# Reading an antibody interface on a DUF4242 protein

## The starting design

The starting design is an antibody Fv that sits against a bacterial DUF4242 domain-containing protein, mainly through its VH loops. Every structure, gain, loss or lack of change described here is a computational estimate, not a measurement.

Target: MANYVVERYLPGITPEQLVAAAGNAKRTTAEMTREGTPVRYLRSTFIPGEEKCFCLFEGLSADAVKAANERAQIPFERVVEATHVASEDLS

Starting Fv: VH: EVQLVQSGAEVKKPGESLKISCKGSGYTFTTQIFGWVRQMPGKGLEWMGIIFPNFGYTRYSPSFQGQVTISADKSISTAYLQWSSLKASDTAMYYCARVLRWTRRNFWFDYWGQGTLVTVSS VL: QSVLTQPPSVSGAPGQRVTISCTGSSSDVDDDSPVHWYQQLPGTAPKLLIYGNNERPSGVPDRFSGSKSGTSASLAITGLQSEDEADYYCQSTEYRKFTVVFGGGTKLTVL

Predicted complex (target, then binder):
Amino acid sequence: MANYVVERYLPGITPEQLVAAAGNAKRTTAEMTREGTPVRYLRSTFIPGEEKCFCLFEGLSADAVKAANERAQIPFERVVEATHVASEDLS
Amino acid sequence: EVQLVQSGAEVKKPGESLKISCKGSGYTFTTQIFGWVRQMPGKGLEWMGIIFPNFGYTRYSPSFQGQVTISADKSISTAYLQWSSLKASDTAMYYCARVLRWTRRNFWFDYWGQGTLVTVSS
Amino acid sequence: QSVLTQPPSVSGAPGQRVTISCTGSSSDVDDDSPVHWYQQLPGTAPKLLIYGNNERPSGVPDRFSGSKSGTSASLAITGLQSEDEADYYCQSTEYRKFTVVFGGGTKLTVL
């Protein structure tokens, strides 16, 4: 499993709509995992000044992450393999 | 098969409100993404907006921003187009259509409803 | 002012070839923005004819073809038939605005 960043341009989106989209991504990835396609929604970072969202996923392939976003019907620009570094992983 | 069935023709007076509907069917596990298109008598197609029903996100053409409201009820696979106060210039055919591909560069409409004729006259 | 420019009309005789142009005039409709085409027969809803510049959905005859070079797209119809008499619309997106645009439409007359 690898990490992927999904970049999105979401002009005019409200905080309520962001939360709803995130919930949909979580639900969709859980469904796909139960069906035999391992993919997991982790978190989102929305940048209000640029109206952009960067969403972190874990999955077997970029195609699995793309399929999850298509199934969840959340617009996206691209899916890019990434390395995620978190504060809790550091000493 | 994908089907988009729109509500029937409307005859209204200026100042009245109106909400028309588009019901989609034929998908097994996803809600349809809906676009709305206006065609004034003898004129071309004008994109009005699009809705992503799963999270209520809408995009409007600048010409229609603030002039109409696009909404959806995903539990019944239905999109709505709504005016709070109709004008005679709203007389037109209104189509809903399914959006198949949706990135900033790549939207198209693979299935269209039959249209709803709205006539606004005093 | 439309960001996609089509000729208002074209005509051709049965059996002939016609082309309909669609030219982007905005920096938001660029080389990477696919163009799609719709046929609207008189009194009917539009129908998808070509998507992604040159792809035909199932049921569309191969005498309809699409192409794109830079910001200019073209719909070609060969073996023109009387039932091809319709309005034709191109459609793309305005990249930076996250919006959809249609061309002004072209009325095809079969002589």
């Amino acid at each position: 499993m690898a990490n992927y960043v999904v970049e999105r341009y979401l002009p005019g989106i409200t905080p309520e709509q962001l939360v709803a989209a995130a919930g949909n991504a979580k639900r969709t990835t859980a469904e796909m995992t139960r069906e035999g396609t391992p993919v997991r929604y982790l978190r989102s970072t929305f940048i209000p000044g640029e109206e952009k969202c960067f969403c972190l996923f874990e999955g077997l392939s970029a195609d699995a992450v793309k399929a999850a976003n298509e199934r969840a019907q959340i617009p996206f620009e691209r899916v890019v393999e990434a390395t995620h570094v978190a504060s809790e992983d550091l000493s | 098969e994908v089907q988009l069935v729109q509500s029937g023709a409307e005859v209204k007076k200026p100042g009245e409100s109106l909400k028309i509907s588009c019901k989609g069917s034929g998908y097994t596990f996803t809600t349809q993404i809906f676009g709305w298109v206006r065609q004034m008598p003898g004129k071309g197609l004008e994109w009005m907006g699009i809705i992503f029903p799963n999270f209520g996100y809408t995009r409007y053409s600048p010409s229609f921003q603030g002039q109409v409201t696009i909404s959806a009820d995903k539990s019944i696979s239905t999109a709505y187009l709504q005016w709070s106060s109709l004008k005679a210039s709203d007389t037109a055919m209104y189509y809903c259509a399914r959006v198949l591909r949706w990135t900033r560069r790549n939207f198209w409409f693979d299935y269209w409803g039959q249209g709803t004729l709205v006539t606004v006259s005093s | 002012q439309s960001v996609l420019t089509q000729p208002p009309s074209v005509s051709g005789a049965p059996g002939q070839r016609v082309t309909i142009s669609c030219t982007g005039s905005s920096s938001d409709v660029d080389d990477d923005s696919p163009v799609h085409w719709y046929q609207q027969l008189p009194g009917t809803a539009p129908k998808l004819l070509i998507y992604g510049n040159n792809e035909r959905p199932s049921g569309v005859p191969d005498r309809f073809s699409g192409s794109k070079s830079g910001t200019s797209a073209s719909l070609a119809i060969t073996g023109l038939q009387s039932e091809d008499e319709a309005d034709y619309y191109c459609q793309s997106t305005e990249y930076r605005k996250f919006t959809v645009v249609f061309g002004g439409g072209t009325k095809l007359t079969v002589l």

Numbering is sequential along each chain. Binder residues are marked VH or VL, and all others belong to the target.

In CDR-H2, VH F55 lies across target I13, Q17, A20, A21, I74 and P75, with VH N54 and VH Y57 hydrogen-bonding to the target backbone on either side. CDR-H1 meets Q73, and in CDR-H3, VH R104 forms a salt bridge with E77. VL F98 rests on Y9, P11 and P75.

Each mutant is made from, and compared with, the best design so far, called the template.

## VH T31A/N54Y/Y57N

VH T31A/N54Y/Y57N is predicted to be severely damaging, and the template stands. The original residues hydrogen-bond to target Q73, A72 and P11 respectively, and VH Y57 also covers L10 and I13. The mutant cannot be placed reliably, so losing that aromatic cover is only one possible cause.

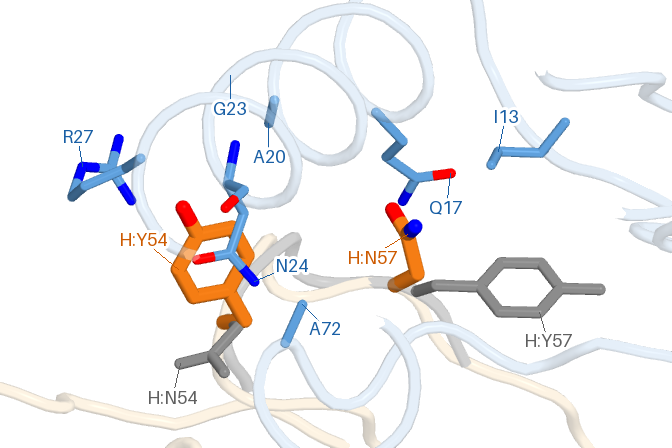
VH Y57N/N54Y overlaid on the template pose near target I13, N24 and A72, with old side chains gray, new ones orange and target residues blue. Only one of the repeated predictions is pictured each time, with dashes for its possible hydrogen bonds; the description keeps to bonds found in a majority of the models.

## VH R101S with VL E55K/R96K

The predicted effect of VH R101S with VL E55K/R96K is positive, and this mutant becomes the template. VH S101 gives up the arginine's marginal contact with target E70, VL K96 grazes Y9 as its predecessor does, and VL position 55 stays off the interface. These contacts do not explain the gain.

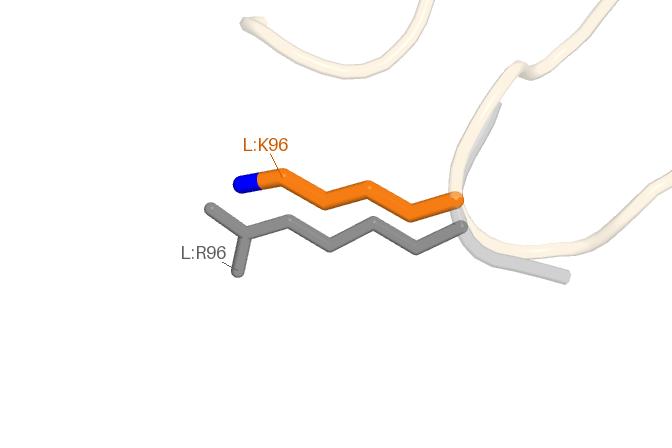
VL R96K, with no target residue near enough to draw.

## VH I33H/F52Y/T103F

VH I33H/F52Y/T103F scores far below the template and is dropped. The replaced residues lie against target Q73, P75 and E77 respectively. Added polarity or bulk may fit poorly here, but no dependable model of the mutant complex is available to test that idea.

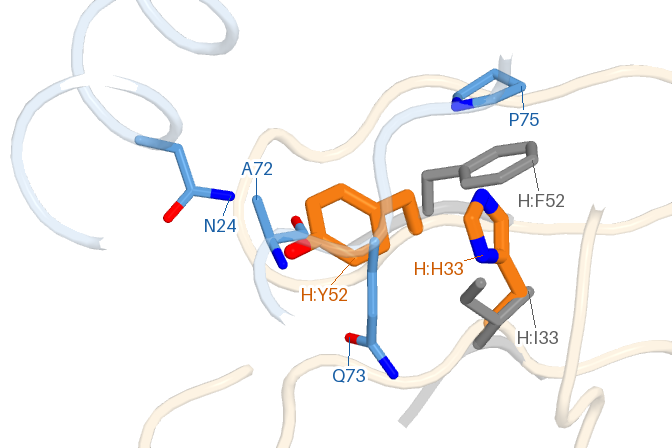
VH F52Y/I33H laid onto the template pose, beside target Q73 and P75.

## VH R59E/T103I/R104A

For VH R59E/T103I/R104A, the predicted effect is strongly negative. In the template, which is retained, VH R59 leans on target P11, while VH T103 and VH R104 meet E77. The mutant's placement is uncertain, but alanine cannot keep the salt bridge to E77, a plausible part of the loss.

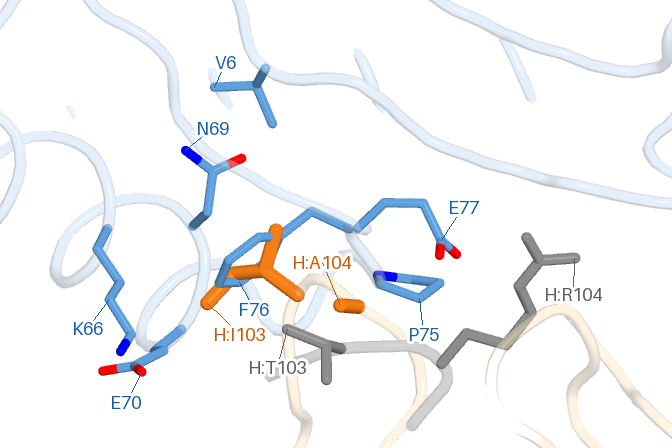
VH T103I/R104A superposed on the template pose, near target E70, F76 and E77.

## VH F52N/G56S/R59K

VH F52N/G56S/R59K is predicted to be highly damaging and is set aside. The template uses these positions to cover target P75, make a backbone hydrogen bond to Q17 and touch P11. Asparagine probably suits the nonpolar proline ring less well than phenylalanine, although the new contacts cannot be established.

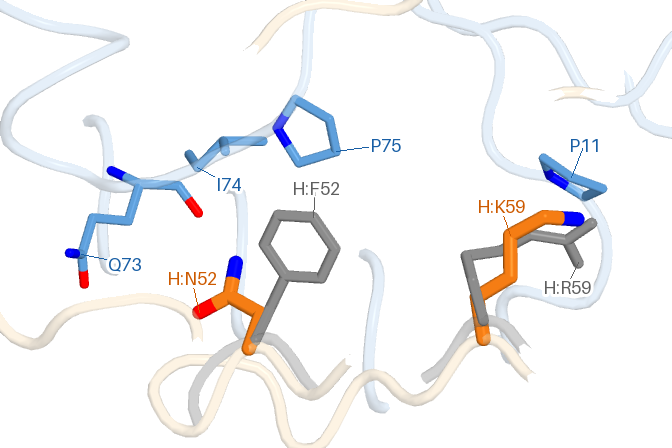
VH F52N/R59K on the template pose, with target P11 and P75.

## VH N54F/G56R/T103L

The mutant VH N54F/G56R/T103L scores far below the template, which stays. Its binding geometry is unresolved. Phenylalanine cannot reproduce the side-chain hydrogen bond from VH N54 to the target A72 backbone, but the larger residues introduced beside Q17 and E77 could also contribute.

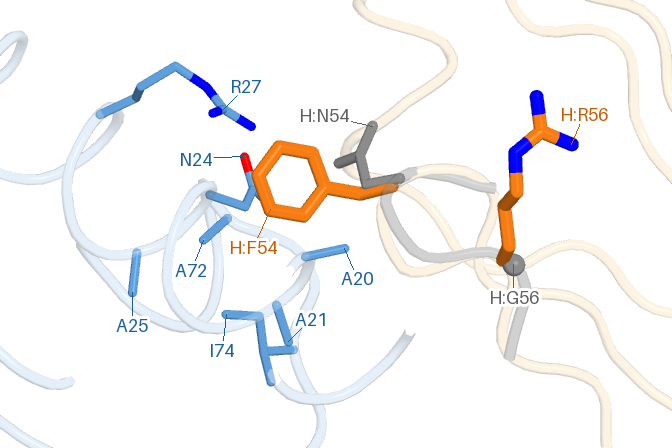
VH N54F/G56R overlaid on the template pose, near target A20, N24 and A72.

## VH F29Q/Y57Q with VL Y95N

Combining VH F29Q/Y57Q with VL Y95N has a large negative predicted effect, and nothing is kept. Amides replace rings that lie on target R71, cover L10, P11 and I13, and brush E77, respectively. No trustworthy arrangement emerges. Suspicion again falls on the loss of VH Y57, though it is not isolated.

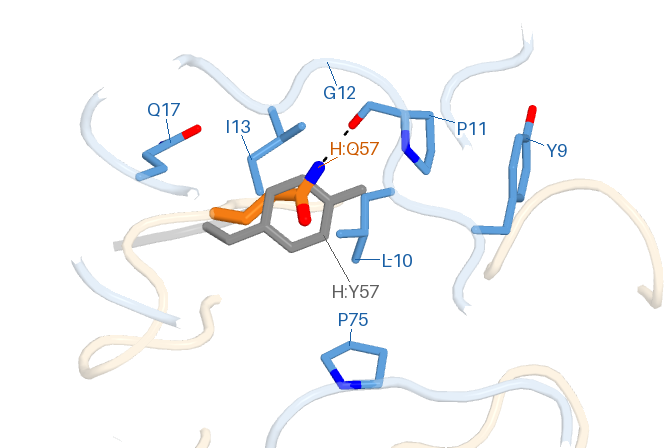
VH Y57Q beside target L10, P11 and I13.

## VH F29S/W102M with VL F98W

VH F29S/W102M with VL F98W is predicted to be advantageous and becomes the template. VH W102 contacts target E70 and F76, hydrogen-bonding to the former. Methionine loses that bond but also reaches Q73, I74 and P75, and its backbone pairs with that of F76. A flexible side chain may let the two backbones approach more closely.

VL W98 keeps the phenylalanine's partners, VL Y95 gains a hydrogen bond to E77, and VH S29 lets go of R71. No single substitution can take the credit.

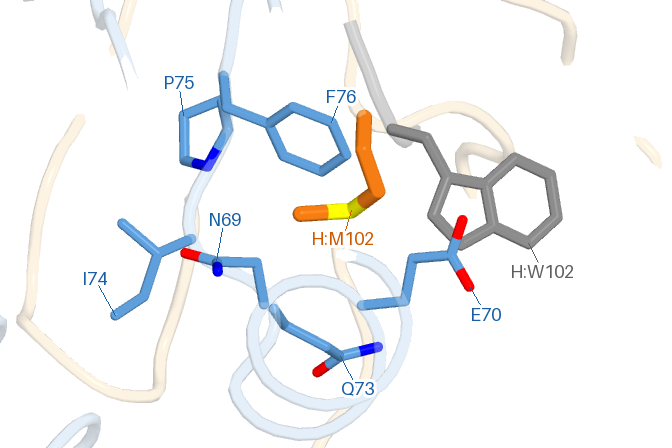
VH W102M against target E70 and the stretch from Q73 to F76.

## VH F55N/G56R with VL Y95F

VH F55N/G56R with VL Y95F scores far below the template and is discarded. VH N55 hydrogen-bonds to target N24 and the Q73 backbone, but of the phenylalanine's broad packing only A21 remains. VH R56 preserves the backbone bond to Q17, while VL F95 lacks the hydroxyl that bonds to E77. The new polar contacts apparently fail to repay these losses.

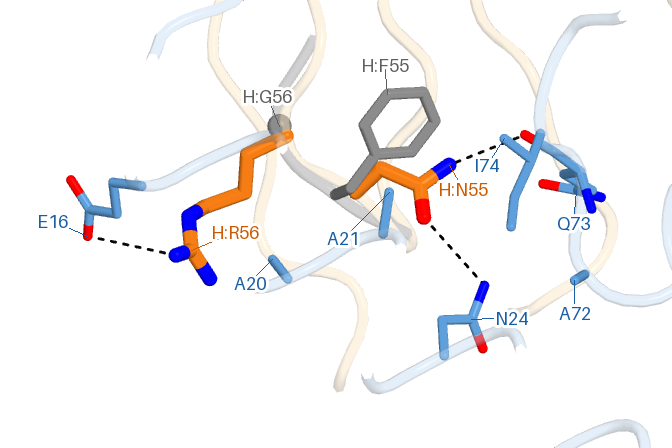
VH F55N/G56R near target A21, N24 and Q73.

## VH F55S/R104E

The predicted effect of VH F55S/R104E is sharply negative, leaving the template unchanged. The mutant has no reliable docked position, but chemistry suggests two causes. Serine is too small and polar to cover the patch under VH F55, and glutamate puts a like charge where VH R104 pairs with target E77.

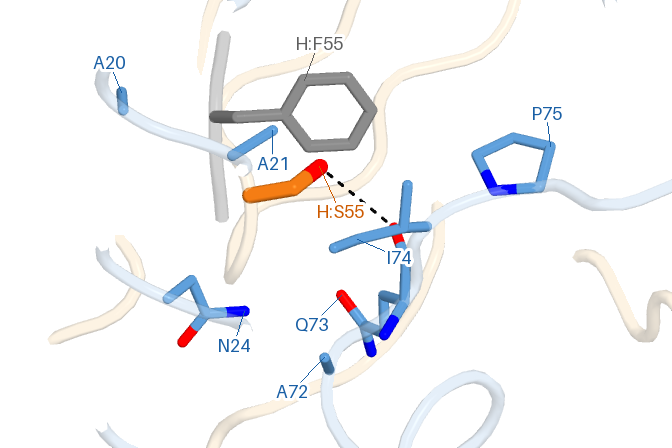
VH F55S with target A20, A21, I74 and P75.

## VH Y57N/R59S with VL Y95T

VH Y57N/R59S with VL Y95T is predicted to be very damaging and is not carried forward. Both original VH residues contact target P11, and VL Y95 bonds to E77. The shorter replacements may not reach these partners, though the modelled complex is too uncertain to tell.

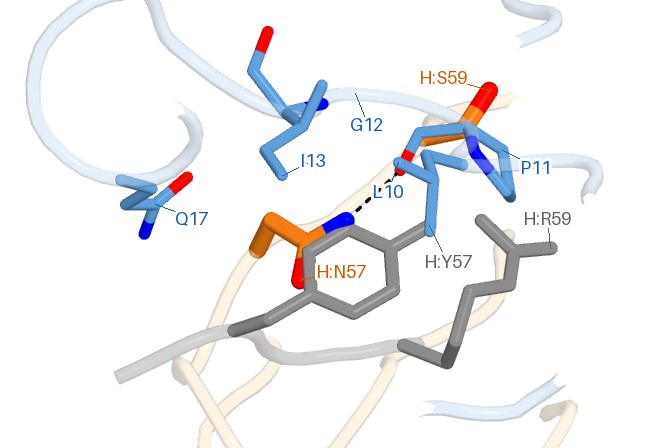
VH Y57N/R59S beside the target loop from L10 to I13.

## VL T93V/Y95F/W98F

VL T93V/Y95F/W98F scores below the template, which is kept. VL position 93 has no lasting contact either way, and VL F98 still covers target Y9, P11 and P75, but VL F95 loses the hydrogen bond to E77. VH M102 also parts from F76, and VH F55 from Q17, suggesting that CDR-L3 helps to seat the VH loops.

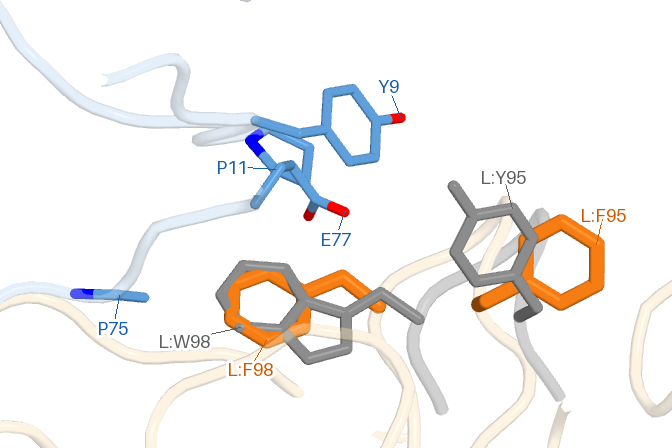
VL W98F/Y95F with target Y9, P11, P75 and E77.

## VH T31S/I33V/W108G

VH T31S/I33V/W108G scores above the template and replaces it. Two glancing contacts with target Q73 become firmer: VH S31 hydrogen-bonds to it, and VH V33 adds packing and a backbone bond. VH position 108 makes no steady contact before or after.

Elsewhere, VH S101 and the VH M102 backbone gain bonds to E70 and VH Y57 reaches Q17, although VH M102 leaves P75. Smaller side chains may let the loops settle closer.

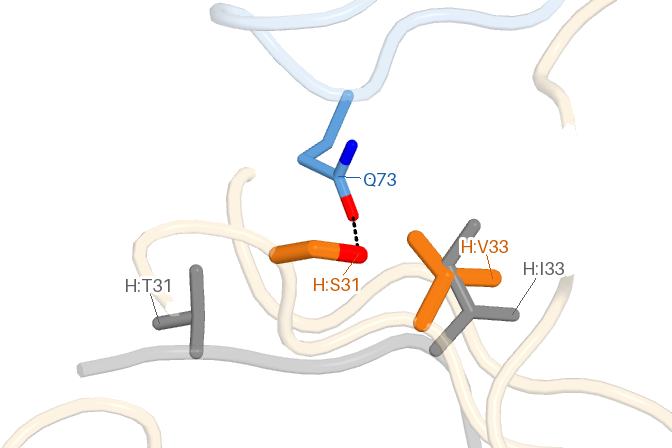
VH I33V/T31S around target Q73.

## VH T30L/F55H/T103D

VH T30L/F55H/T103D has a negative predicted effect and is not adopted. VH H55 retains only target A20 and A21 from the phenylalanine's patch, VH L30 loses faint contacts with R71 and Q73, and VH D103 settles on F76. Other losses include the bond from VH N54 to A72 and a salt bridge from VH R105 to E77. Reduced nonpolar cover and a new acid near E77 are both plausible causes.

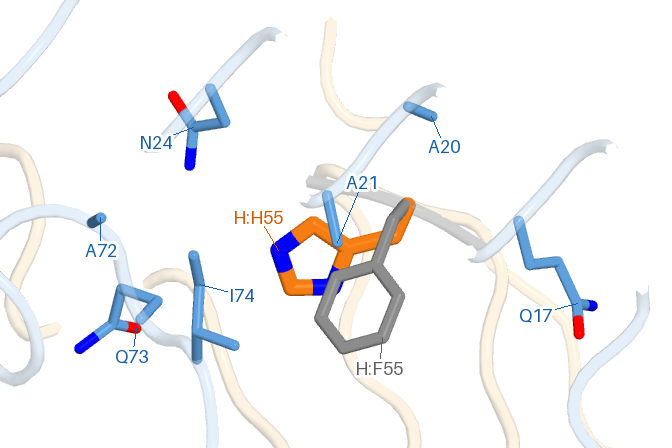
VH F55H near target Q17, A20, A21 and I74.

## VH S31T/M102W with VL W98F

Restoring three starting residues through VH S31T/M102W and VL W98F is predicted to be strongly damaging, so the template holds. VH T31 still bonds to target Q73, through backbone. VH W102, however, loses the methionine's backbone bonds and its packing on I74 and F76, and VL F98 touches only P11. The earlier substitutions seem to support one another.

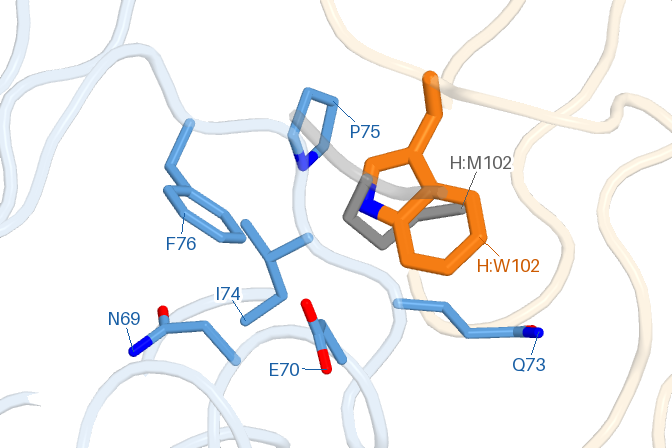
VH M102W beside target E70, Q73, I74 and F76.

## VH N54V/F55R with VL W98F

VH N54V/F55R with VL W98F scores far below the template and is dropped. No convincing binding mode is found. Valine cannot make the asparagine's bond to target A72, arginine brings charge to a largely nonpolar patch, and the ring over Y9 shrinks. Any of these may matter.

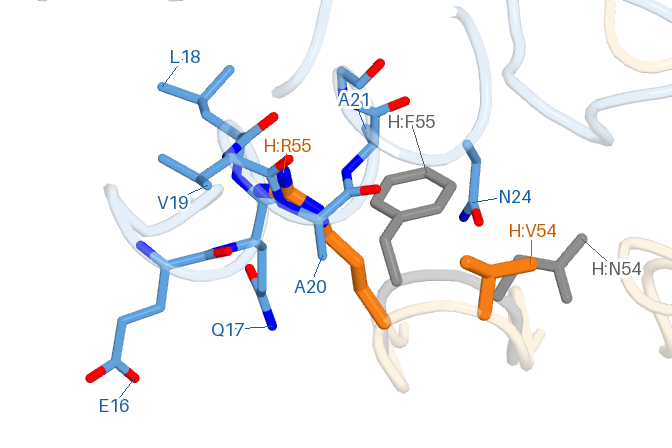
VH F55R/N54V laid onto the template pose, along the target helix bearing Q17, A20, A21 and N24.

## VH V33F/T103W/R104Y

The predicted effect of VH V33F/T103W/R104Y is negative, and the template remains. VH W103 and VH Y104 both lie on target F76 and E77, and they add hydrogen bonds to the backbones of E77 and Y9 respectively. Yet the E77 salt bridge from VH R104 is gone, and VH F33 disengages from Q73. The extra aromatic contact appears not to compensate.

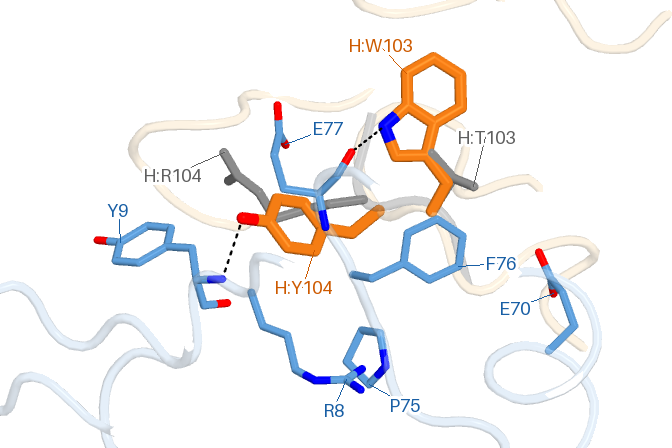
VH R104Y/T103W with target Y9, P75, F76 and E77.

## VL P34A/E94D

VL P34A/E94D is predicted to be advantageous and is carried forward. Neither position holds a target contact before or after, so the effect is presumably indirect, perhaps through loop shape. VL W98 gains a hydrogen bond to the target Y9 backbone, VH T103 packs against F76, and VH R104 shifts its packing from Y9 to E77. In exchange, VH V33 loses its bond to Q73 and VH Y57 leaves Q17.

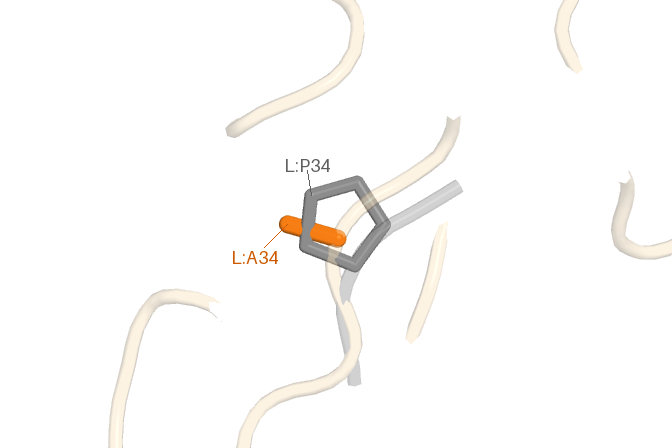
VL P34A, with no target residue within drawing range.

## The resulting design

The best design scores far above the start and has a confidently predicted interface. It carries VH F29S/T31S/I33V/R101S/W102M/W108G and VL P34A/E55K/E94D/R96K/F98W.

Final Fv: VH: EVQLVQSGAEVKKPGESLKISCKGSGYTSTSQVFGWVRQMPGKGLEWMGIIFPNFGYTRYSPSFQGQVTISADKSISTAYLQWSSLKASDTAMYYCARVLSMTRRNFGFDYWGQGTLVTVSS VL: QSVLTQPPSVSGAPGQRVTISCTGSSSDVDDDSAVHWYQQLPGTAPKLLIYGNNKRPSGVPDRFSGSKSGTSASLAITGLQSEDEADYYCQSTDYKKWTVVFGGGTKLTVL

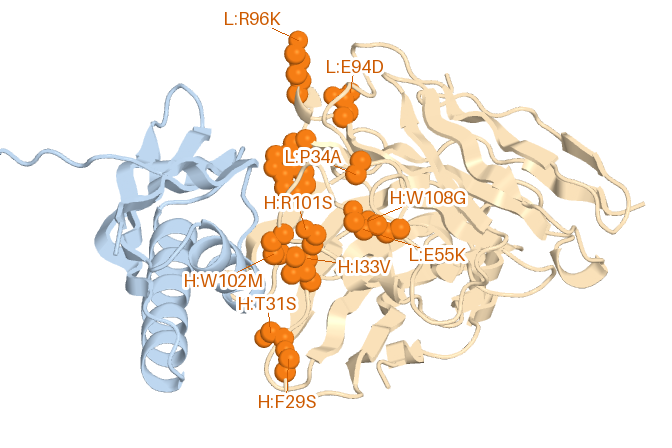
The final complex, with the target pale blue, the binder pale orange and side chains that differ from the start as orange spheres.

## What this target wants

Because substitutions come in groups, preferences at single positions are inferences. The predictions favor an intact CDR-H2: phenylalanine at VH 55 on the nonpolar patch around target A20, A21 and I74, tyrosine at VH 57 on the P11 loop, VH F52 on P75, and VH N54 donating a hydrogen bond to the A72 backbone.

Along target E70 to F76, they favor small or flexible residues that permit close hydrogen bonding: VH S31, VH V33, VH S101 and VH M102. Target E77 is best served by the positive charge of VH R104 and the hydroxyl of VL Y95, and Y9 and P11 by the large ring of VL W98.

The predictions disfavor polar or charged replacements for the CDR-H2 aromatics, removing the positive charge at VH 104, and bulky rings at VH 33, VH 54 or VH 102.